The target is Transcriptional regulator, XRE family, from Chitinophaga; the chain shown may be one domain of it.

Target sequence: MAEISKIDRYIIDKVRERRLELNITQVDLSLRLEKSDKYISQFESYKTGRRYSAFMINEIAKALDCSPRDFWPEKAL

Starting nanobody, numbered straight along the chain rather than by an antibody scheme: QVQLQESGGGLVQAGGSLRLSCAASGSISSIDMMTWYRQAPGKQREWVATMLSDGNTYYASSVEGRFTLSRDNAKNTVYLQMNSLKPEDTAVYYCNLADRRGNYWGQGTQVTVSS

Co-folded model of the target and the binder:
Amino acid sequence: MAEISKIDRYIIDKVRERRLELNITQVDLSLRLEKSDKYISQFESYKTGRRYSAFMINEIAKALDCSPRDFWPEKAL
Amino acid sequence: QVQLQESGGGLVQAGGSLRLSCAASGSISSIDMMTWYRQAPGKQREWVATMLSDGNTYYASSVEGRFTLSRDNAKNTVYLQMNSLKPEDTAVYYCNLADRRGNYWGQGTQVTVSS
């Protein structure tokens, strides 16, 4: 089983943190992104091969009313 | 209709521990997440910790390593174990339950940490 990269884990964790700060469920965010109701949960479980594309990071930032920069570390990991 | 009851708050010295409970009752369906928030006087409400339906737990950086969530499914109760408490943890702690039908809040329990 391939391990999730440090950067992919970081981004998933930051998206989750912002979602939780706004009290938005995994299902709600999935539906805001026009995806299946299990979409976000598959990323947050760190399943193999699940990583947000740059396109999706931008769409998530719009849905969560924040900057895509908020999901990235200040320095390379 | 879901009802939430927080308990376990109180006064404790810095470095001490408290265990908060959030008991859910009523017509509970599939729970998406159970969350603790806290609010200190004059400050905005702050996310503390969340347990998702799969049992995974997540914590704000300010409490990670000190606070632990657990649950008792038979009692529909989530617990927040708070260790190594600091004066900065002083707040009213609120439990929130989100499911497919709605978002429900308890009335809160006061935690006061003296130096």

Everything below is computed, not measured: the structures are models, and each outcome comes from a model's score of the interface, not from a binding experiment.

### Trial 1: A98R

The edit replaces Ala98, in the binder's CDR3, with arginine, and it is predicted to improve binding. Ala98 has only a marginal contact with the target's Thr25. Arg98 reaches further: its side chain hydrogen-bonds to the backbone of the target's Asn23 and lies against both Asn23 and Thr25. In exchange, the binder's Tyr37 loses its hydrogen bond to Asn23. The likely reason for the gain is size and polarity, since a long, polar side chain can make contacts that a methyl group cannot. A98R is carried forward into the parent sequence.

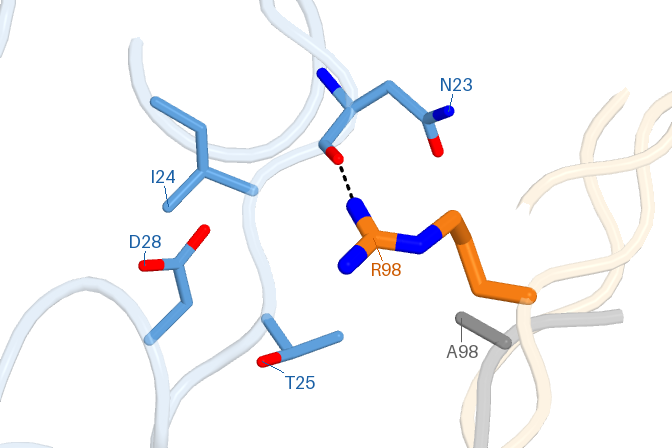
Close-up of A98R with target residues Asn23, Ile24, Thr25 and Asp28; the old side chain is gray, the new one orange and the target blue. Here and below, any dashes link polar atoms that lie close in one sampled model; the description keeps to bonds found in a majority of the models.

### Trial 2: L52D

Here Leu52, in the binder's CDR2, becomes aspartate. The edited design scores above the parent sequence. The contacts do not say why. Leu52 only grazes the target's Leu20 and Gln26, and Asp52 has no lasting contact with the target at all in this model. What changes is the character of the position, from greasy to negatively charged, with little direct contact given up. L52D joins A98R in the parent sequence.

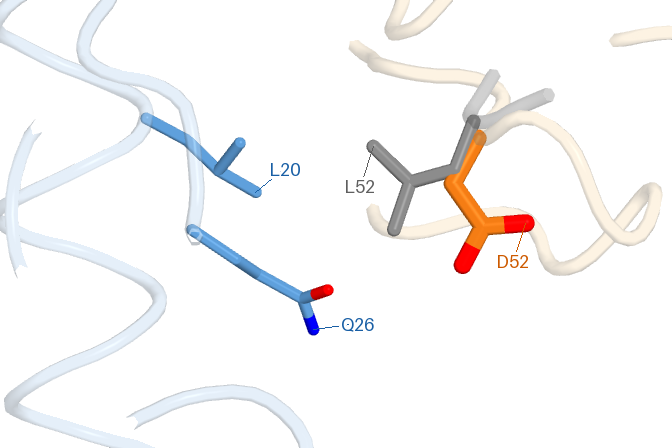
Close-up of L52D, with target residues Leu20 and Gln26.

### Trial 3: M33I/Y58V

Two edits come together: Met33 in CDR1 becomes isoleucine, and Tyr58 in CDR2 becomes valine. The pair is expected to be a stronger binder than the parent sequence. Met33 rests on the target's Leu20, Asn23 and Thr25; Ile33 keeps all three and adds Ile24. Tyr58 lies against Arg16 and Leu20 of the target, while Val58 touches Glu17 and Leu20 instead.

The whole binder also shifts on the target. Its Thr35 gains a hydrogen bond to Asn23, its Thr50 gains one to the backbone of Leu20, and Asp52 now rests on Leu20. Against that, Tyr37 loses its hydrogen bonds to the backbones of Leu20 and Asn23, and Trp47 loses its contact with Glu17. The smaller side chain at 58 may allow the closer fit, but the two edits are not separated here, so neither can claim the gain. Both are carried forward.

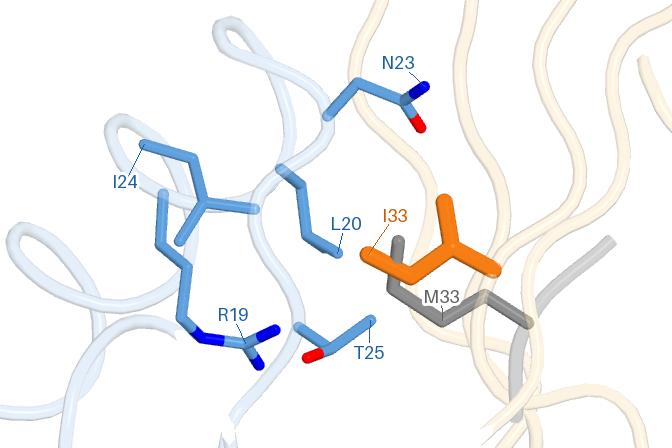
Close-up of M33I, with target residues Arg19, Leu20, Asn23, Ile24 and Thr25.

### Trial 4: V58P

Val58, in CDR2, becomes proline, and the result is predicted to be a much weaker binder. In the parent sequence Val58 sits against the target's Glu17 and Leu20. With Pro58 the model no longer settles on a trustworthy arrangement of the two proteins, so there are no new contacts to interpret. Proline's ring stiffens the backbone, which may be what this stretch of CDR2 cannot absorb. The parent sequence keeps Val58.

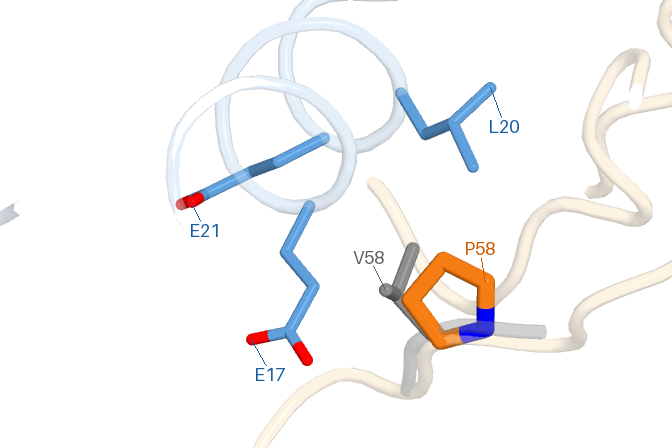
Close-up of V58P, laid onto the earlier design's pose, with target residues Glu17, Leu20 and Glu21.

### Trial 5: V58Y/R98I

This trial changes Val58 in CDR2 to tyrosine and Arg98 in CDR3 to isoleucine. Together they are expected to reduce affinity severely. Val58 touches the target's Glu17 and Leu20. Arg98 does more: it hydrogen-bonds to the backbone of Asn23, lies against Asn23 and Thr25, and now also forms a salt bridge with the target's Asp28. Isoleucine has no charge to keep that salt bridge, a plausible part of the loss. The model gives no dependable pose for the double variant, however, and the trial cannot divide the blame. Neither edit is kept.

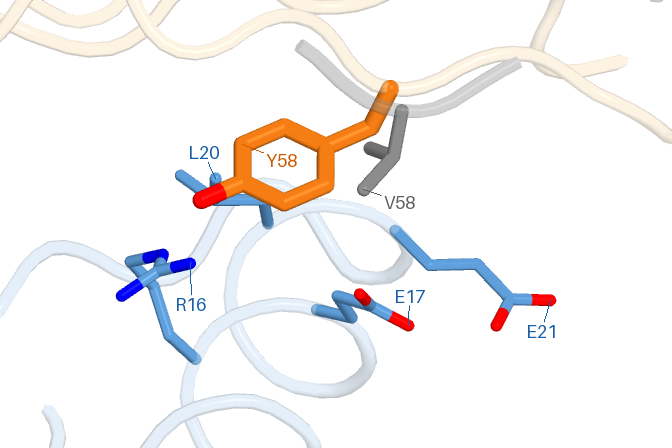
Close-up of V58Y, laid onto the earlier design's pose, with target residues Arg16, Glu17, Leu20 and Glu21.

### Trial 6: R100Q

Arg100, in CDR3, becomes glutamine, and the model puts the variant about level with the parent sequence. Arg100 lies against the target's Val27 and forms a salt bridge with Asp37. Gln100 carries no charge, so the salt bridge goes, and only a slight contact with Val27 remains.

Other contacts rearrange. The binder's Asn103 gains a hydrogen bond to the target's Asn23, while Thr35 and Tyr37 lose theirs to the same residue, and Val58 moves off Leu20. On paper this is a net loss, so the contacts do not explain the even result. It does suggest that the salt bridge to Asp37 contributes little to the prediction. The parent sequence stays unchanged, with Arg100.

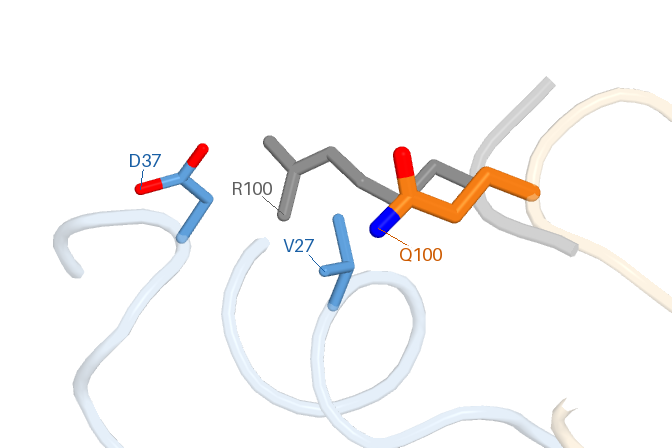
Close-up of R100Q, with target residues Val27 and Asp37.

### Trial 7: N96S

Asn96, in CDR3, becomes serine. By the model, this variant is less likely to bind than the parent sequence. Asn96 hydrogen-bonds to the target's Asn23; Ser96 makes no lasting contact. Serine is polar too, but shorter, and probably falls short of the partner. Nearby, Thr35 and Tyr37 also lose their hydrogen bonds to Asn23, and Thr50 loses its bond to the backbone of Leu20. A new hydrogen bond from the binder's Asn103 to Asn23 does not make up the difference. Asn96 stays.

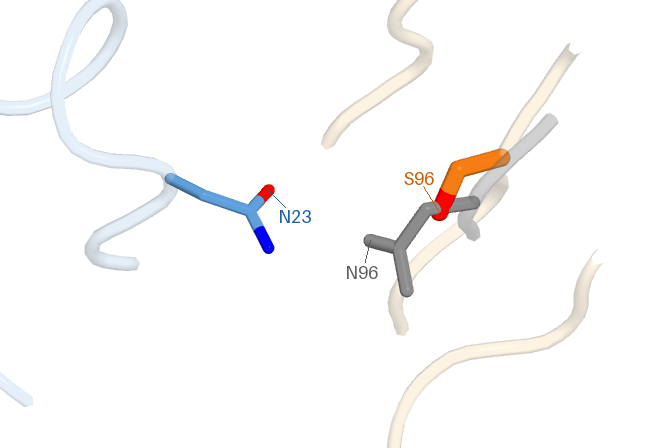
Close-up of N96S, with target residue Asn23.

### Trial 8: N96R

The same Asn96 is now changed to arginine, and the variant scores far below the parent sequence. The hydrogen bond from Asn96 to the target's Asn23 is again what is at stake. This time the model finds no reliable pose, so the fate of individual contacts cannot be read. Arginine is much bulkier than asparagine and brings a positive charge, and the space at this position may not accommodate it. The parent sequence is unchanged.

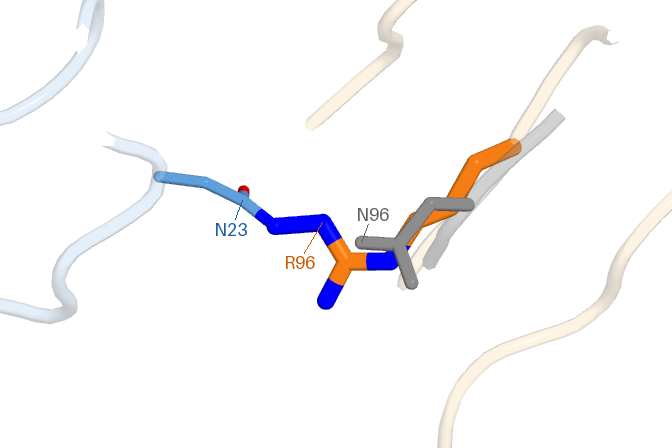
Close-up of N96R, with target residue Asn23.

### Trial 9: N56Y/G102A/N103S

Three edits are made at once: Asn56 in CDR2 becomes tyrosine, and in CDR3 Gly102 becomes alanine and Asn103 becomes serine. The combination is predicted to improve binding. Asn56 touches only the target's Arg16. Tyr56 lies against Arg16 and Leu20 and hydrogen-bonds to Glu17. Positions 102 and 103 have no lasting target contact before or after.

Elsewhere, the binder's Thr35 and Tyr37 now rest against Asn23, and Asp52 forms a salt bridge with Arg16. Tyrosine's large ring and hydroxyl group offer a likely source of the gain, since its new contacts are the only ones at an edited position. Still, the three edits are not tested apart. All of them enter the parent sequence.

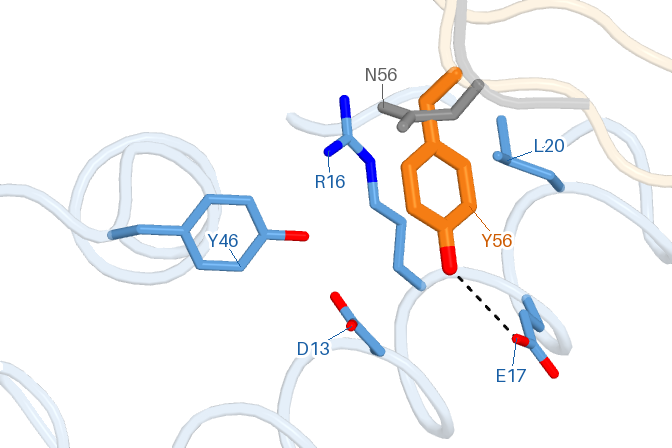
Close-up of N56Y, with target residues Asp13, Arg16, Glu17, Leu20 and Tyr46.

### Trial 10: V58Y

This trial puts tyrosine at position 58 by itself, in the updated parent sequence. It is expected to be a much weaker binder. Val58 again sits on the target's Glu17 and Leu20, and again the model offers no dependable pose once tyrosine replaces it. With no other edit present, the loss belongs to this change. A bulky ring probably does not fit where compact valine does, at least in the present binding pose. Val58 is retained.

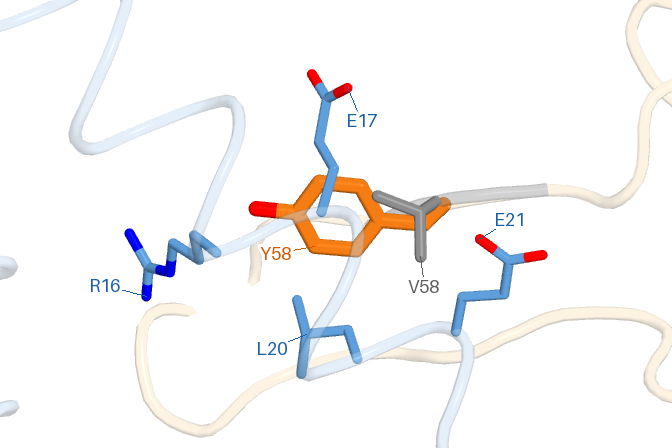
Close-up of V58Y, laid onto the earlier design's pose, with target residues Arg16, Glu17, Leu20 and Glu21.

### Trial 11: D54N/Y56D

Two CDR2 residues change: Asp54 to asparagine and Tyr56 to aspartate. The model predicts much poorer binding than for the parent sequence. Asp54 forms a salt bridge with the target's Arg16, and neutral Asn54 makes no lasting contact. Tyr56 loses its place against Leu20 and its hydrogen bond to Glu17, leaving Asp56 with a faint touch on Arg16. Placing an acid near the acidic Glu17 may add to the cost. Thr35 and Tyr37 also lose their packing against Asn23, and Tyr37 its hydrogen bond there. How much each edit contributes is unknown, and neither is kept.

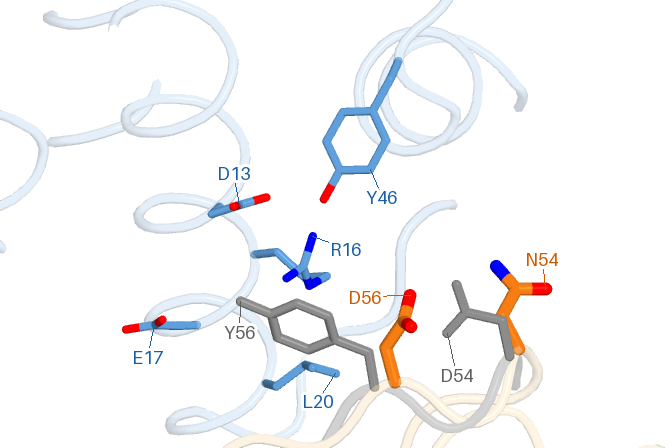
Close-up of Y56D and D54N, with target residues Asp13, Arg16, Glu17, Leu20 and Tyr46.

### Trial 12: D52L/Y56W/R98A

Asp52 becomes leucine, Tyr56 becomes tryptophan, and Arg98 becomes alanine. This triple variant is far less likely to bind, by the model. Asp52 now forms salt bridges with the target's Arg16 and Arg19 and rests on Arg16 and Leu20, though it also lies close to the like-charged Glu44. Tyr56 and Arg98 hold the contacts already described. Leucine and alanine cannot form the salt bridges of the residues they replace, which probably hurts. Without a reliable pose, the share of each edit stays open. The parent sequence is unchanged.

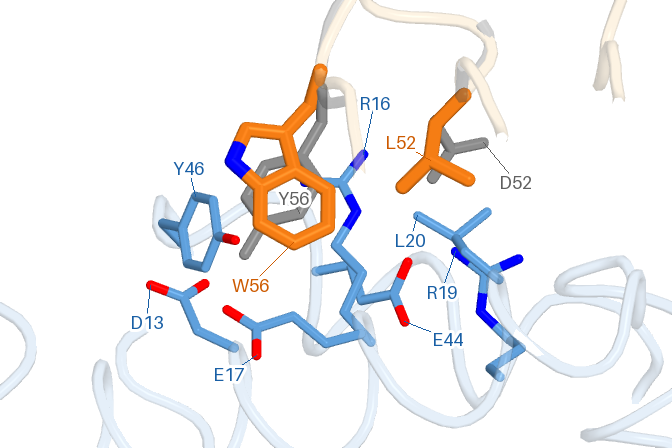
Close-up of D52L and Y56W, laid onto the earlier design's pose, with target residues Asp13, Arg16, Glu17, Arg19, Leu20, Glu44 and Tyr46.

### Trial 13: I33V/R98Y/R101F

Ile33 in CDR1 becomes valine, while in CDR3 Arg98 becomes tyrosine and Arg101 becomes phenylalanine. Affinity is expected to fall sharply. Ile33 touches the target's Leu20, Asn23, Ile24 and Thr25; Val33 keeps only Thr25, and Tyr98 is likewise left with Thr25 alone. Arg101 has a salt bridge with Asp28 and lies against Leu31, despite the like charge of Arg32 nearby; Phe101 makes no lasting contact.

Thr35 and Tyr37 lose their packing on Asn23, and Tyr37 its hydrogen bond. Removing two positive charges that face Asp28 is a reasonable part of the explanation, but the edits are not separated. None is carried forward.

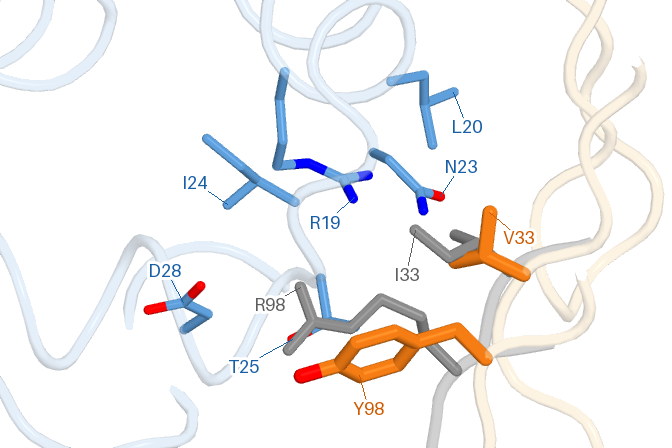
Close-up of I33V and R98Y, with target residues Arg19, Leu20, Asn23, Ile24, Thr25 and Asp28.

### Trial 14: T35I

Thr35, in CDR1, becomes isoleucine, and the variant is predicted to impair binding. Thr35 both hydrogen-bonds to the target's Asn23 and rests against it. Ile35 has no polar group in its side chain to replace that bond, and it merely brushes Leu20 and Asn23. The disturbance spreads: Tyr37 loses its hydrogen bond and packing on Asn23, and Arg98 its packing there. The parent sequence keeps Thr35.

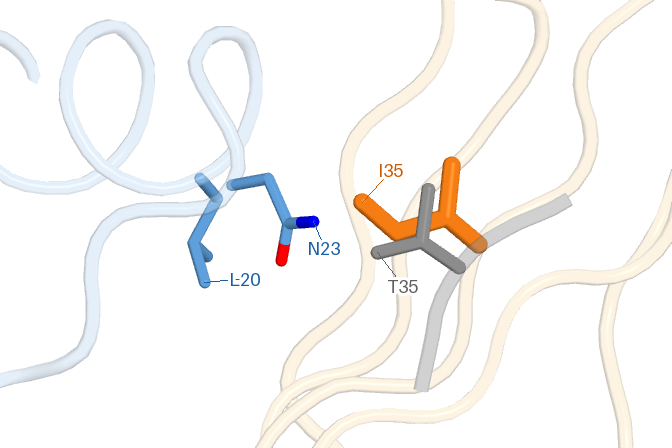
Close-up of T35I, with target residues Leu20 and Asn23.

### Trial 15: R98T/R100V/R101Q

Three CDR3 arginines are replaced together: Arg98 by threonine, Arg100 by valine and Arg101 by glutamine. The result scores far below the parent sequence. Between them, the arginines form salt bridges with the target's Asp28 (from Arg98 and Arg101) and Asp37 (from Arg100). Arg100 also lies on Val27, and its backbone hydrogen-bonds to Thr25. All three positive charges vanish at once, a likely cause of the drop. No dependable pose emerges, and the trial cannot rank the three. The arginines stay.

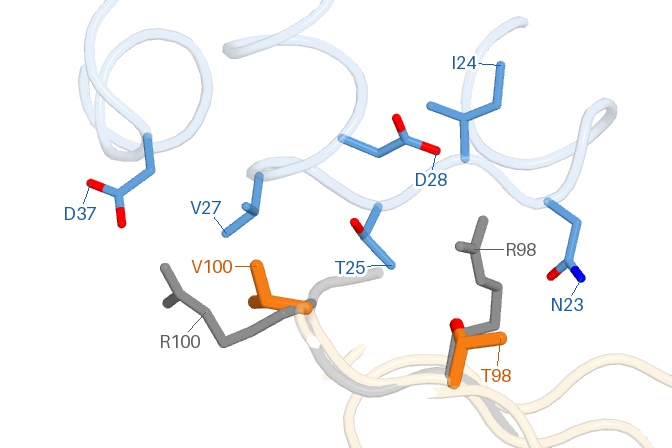
Close-up of R98T and R100V, laid onto the earlier design's pose, with target residues Asn23, Ile24, Thr25, Val27, Asp28 and Asp37.

### Trial 16: D52E

Asp52, in CDR2, becomes glutamate, which keeps the charge but lengthens the side chain. It is expected to be a weaker binder than the parent sequence. Glu52 retains the salt bridges with the target's Arg16 and Arg19 and the contact with Leu20, but no longer packs on Arg16. Thr35 loses both its hydrogen bond and its packing on Asn23, and Tyr37 its hydrogen bond. The extra length may upset the fit, since the charge itself is unchanged. Asp52 is kept.

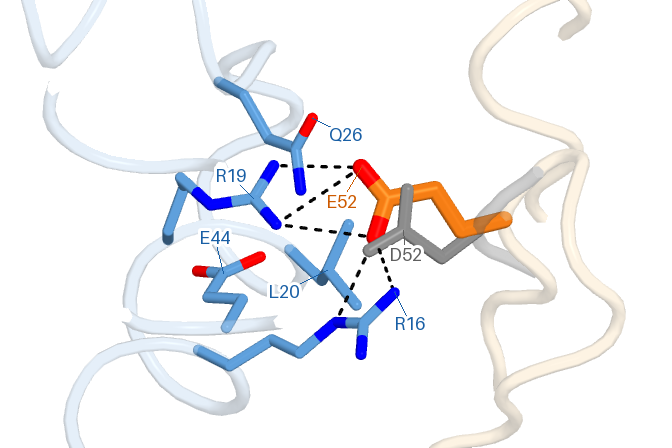
Close-up of D52E, with target residues Arg16, Arg19, Leu20, Gln26 and Glu44.

### The best design

The best design is the one reached in trial 9. It carries A98R, L52D, M33I, Y58V, N56Y, G102A and N103S, and is predicted to be a far stronger binder than the starting nanobody.

Best design: QVQLQESGGGLVQAGGSLRLSCAASGSISSIDIMTWYRQAPGKQREWVATMDSDGYTVYASSVEGRFTLSRDNAKNTVYLQMNSLKPEDTAVYYCNLRDRRASYWGQGTQVTVSS

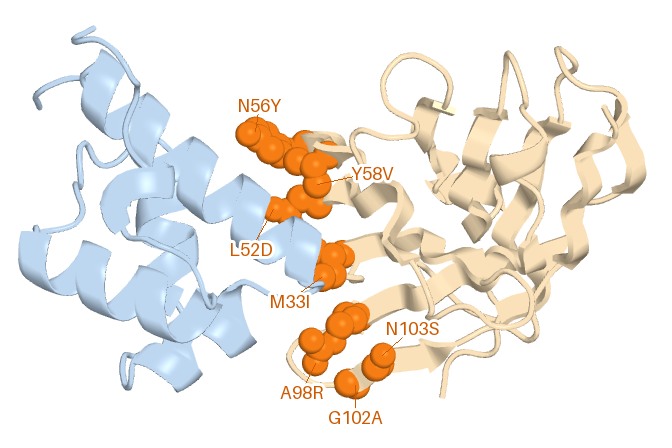
The whole complex, with the target pale blue, the binder pale orange and the side chains that differ from the start shown as orange spheres.

### What this target wants from a binder

The predictions favor a binder that meets three features of the target: the greasy surface of Leu20, the polar Asn23, and the charged residues around them.

For Leu20, compact side chains do well. Valine at 58 is clearly preferred to proline or tyrosine, each tested alone. Isoleucine at 33 is the best residue seen there, though it arrived with Y58V and its replacement by valine was tested only alongside other edits.

Asn23 wants polar partners of the right size. Asparagine at 96 outscores both serine and arginine, and threonine at 35 outscores isoleucine. Tyr37 also contacts Asn23 but was never varied.

Arg16 and Arg19 favor an acid at 52, and aspartate scores above both leucine and the longer glutamate. Asp54 and Tyr56 look useful beside them, but their evidence comes only from combined edits.

Asp28 favors positive charge. Arginine at 98 beats alanine on its own; its other replacements, like that of Arg101, were tested only in groups. Arg100 seems less critical, since glutamine does about as well.

The things to avoid are bulk or proline at 58, a greasy side chain at 35, and the wholesale loss of the CDR3 arginines.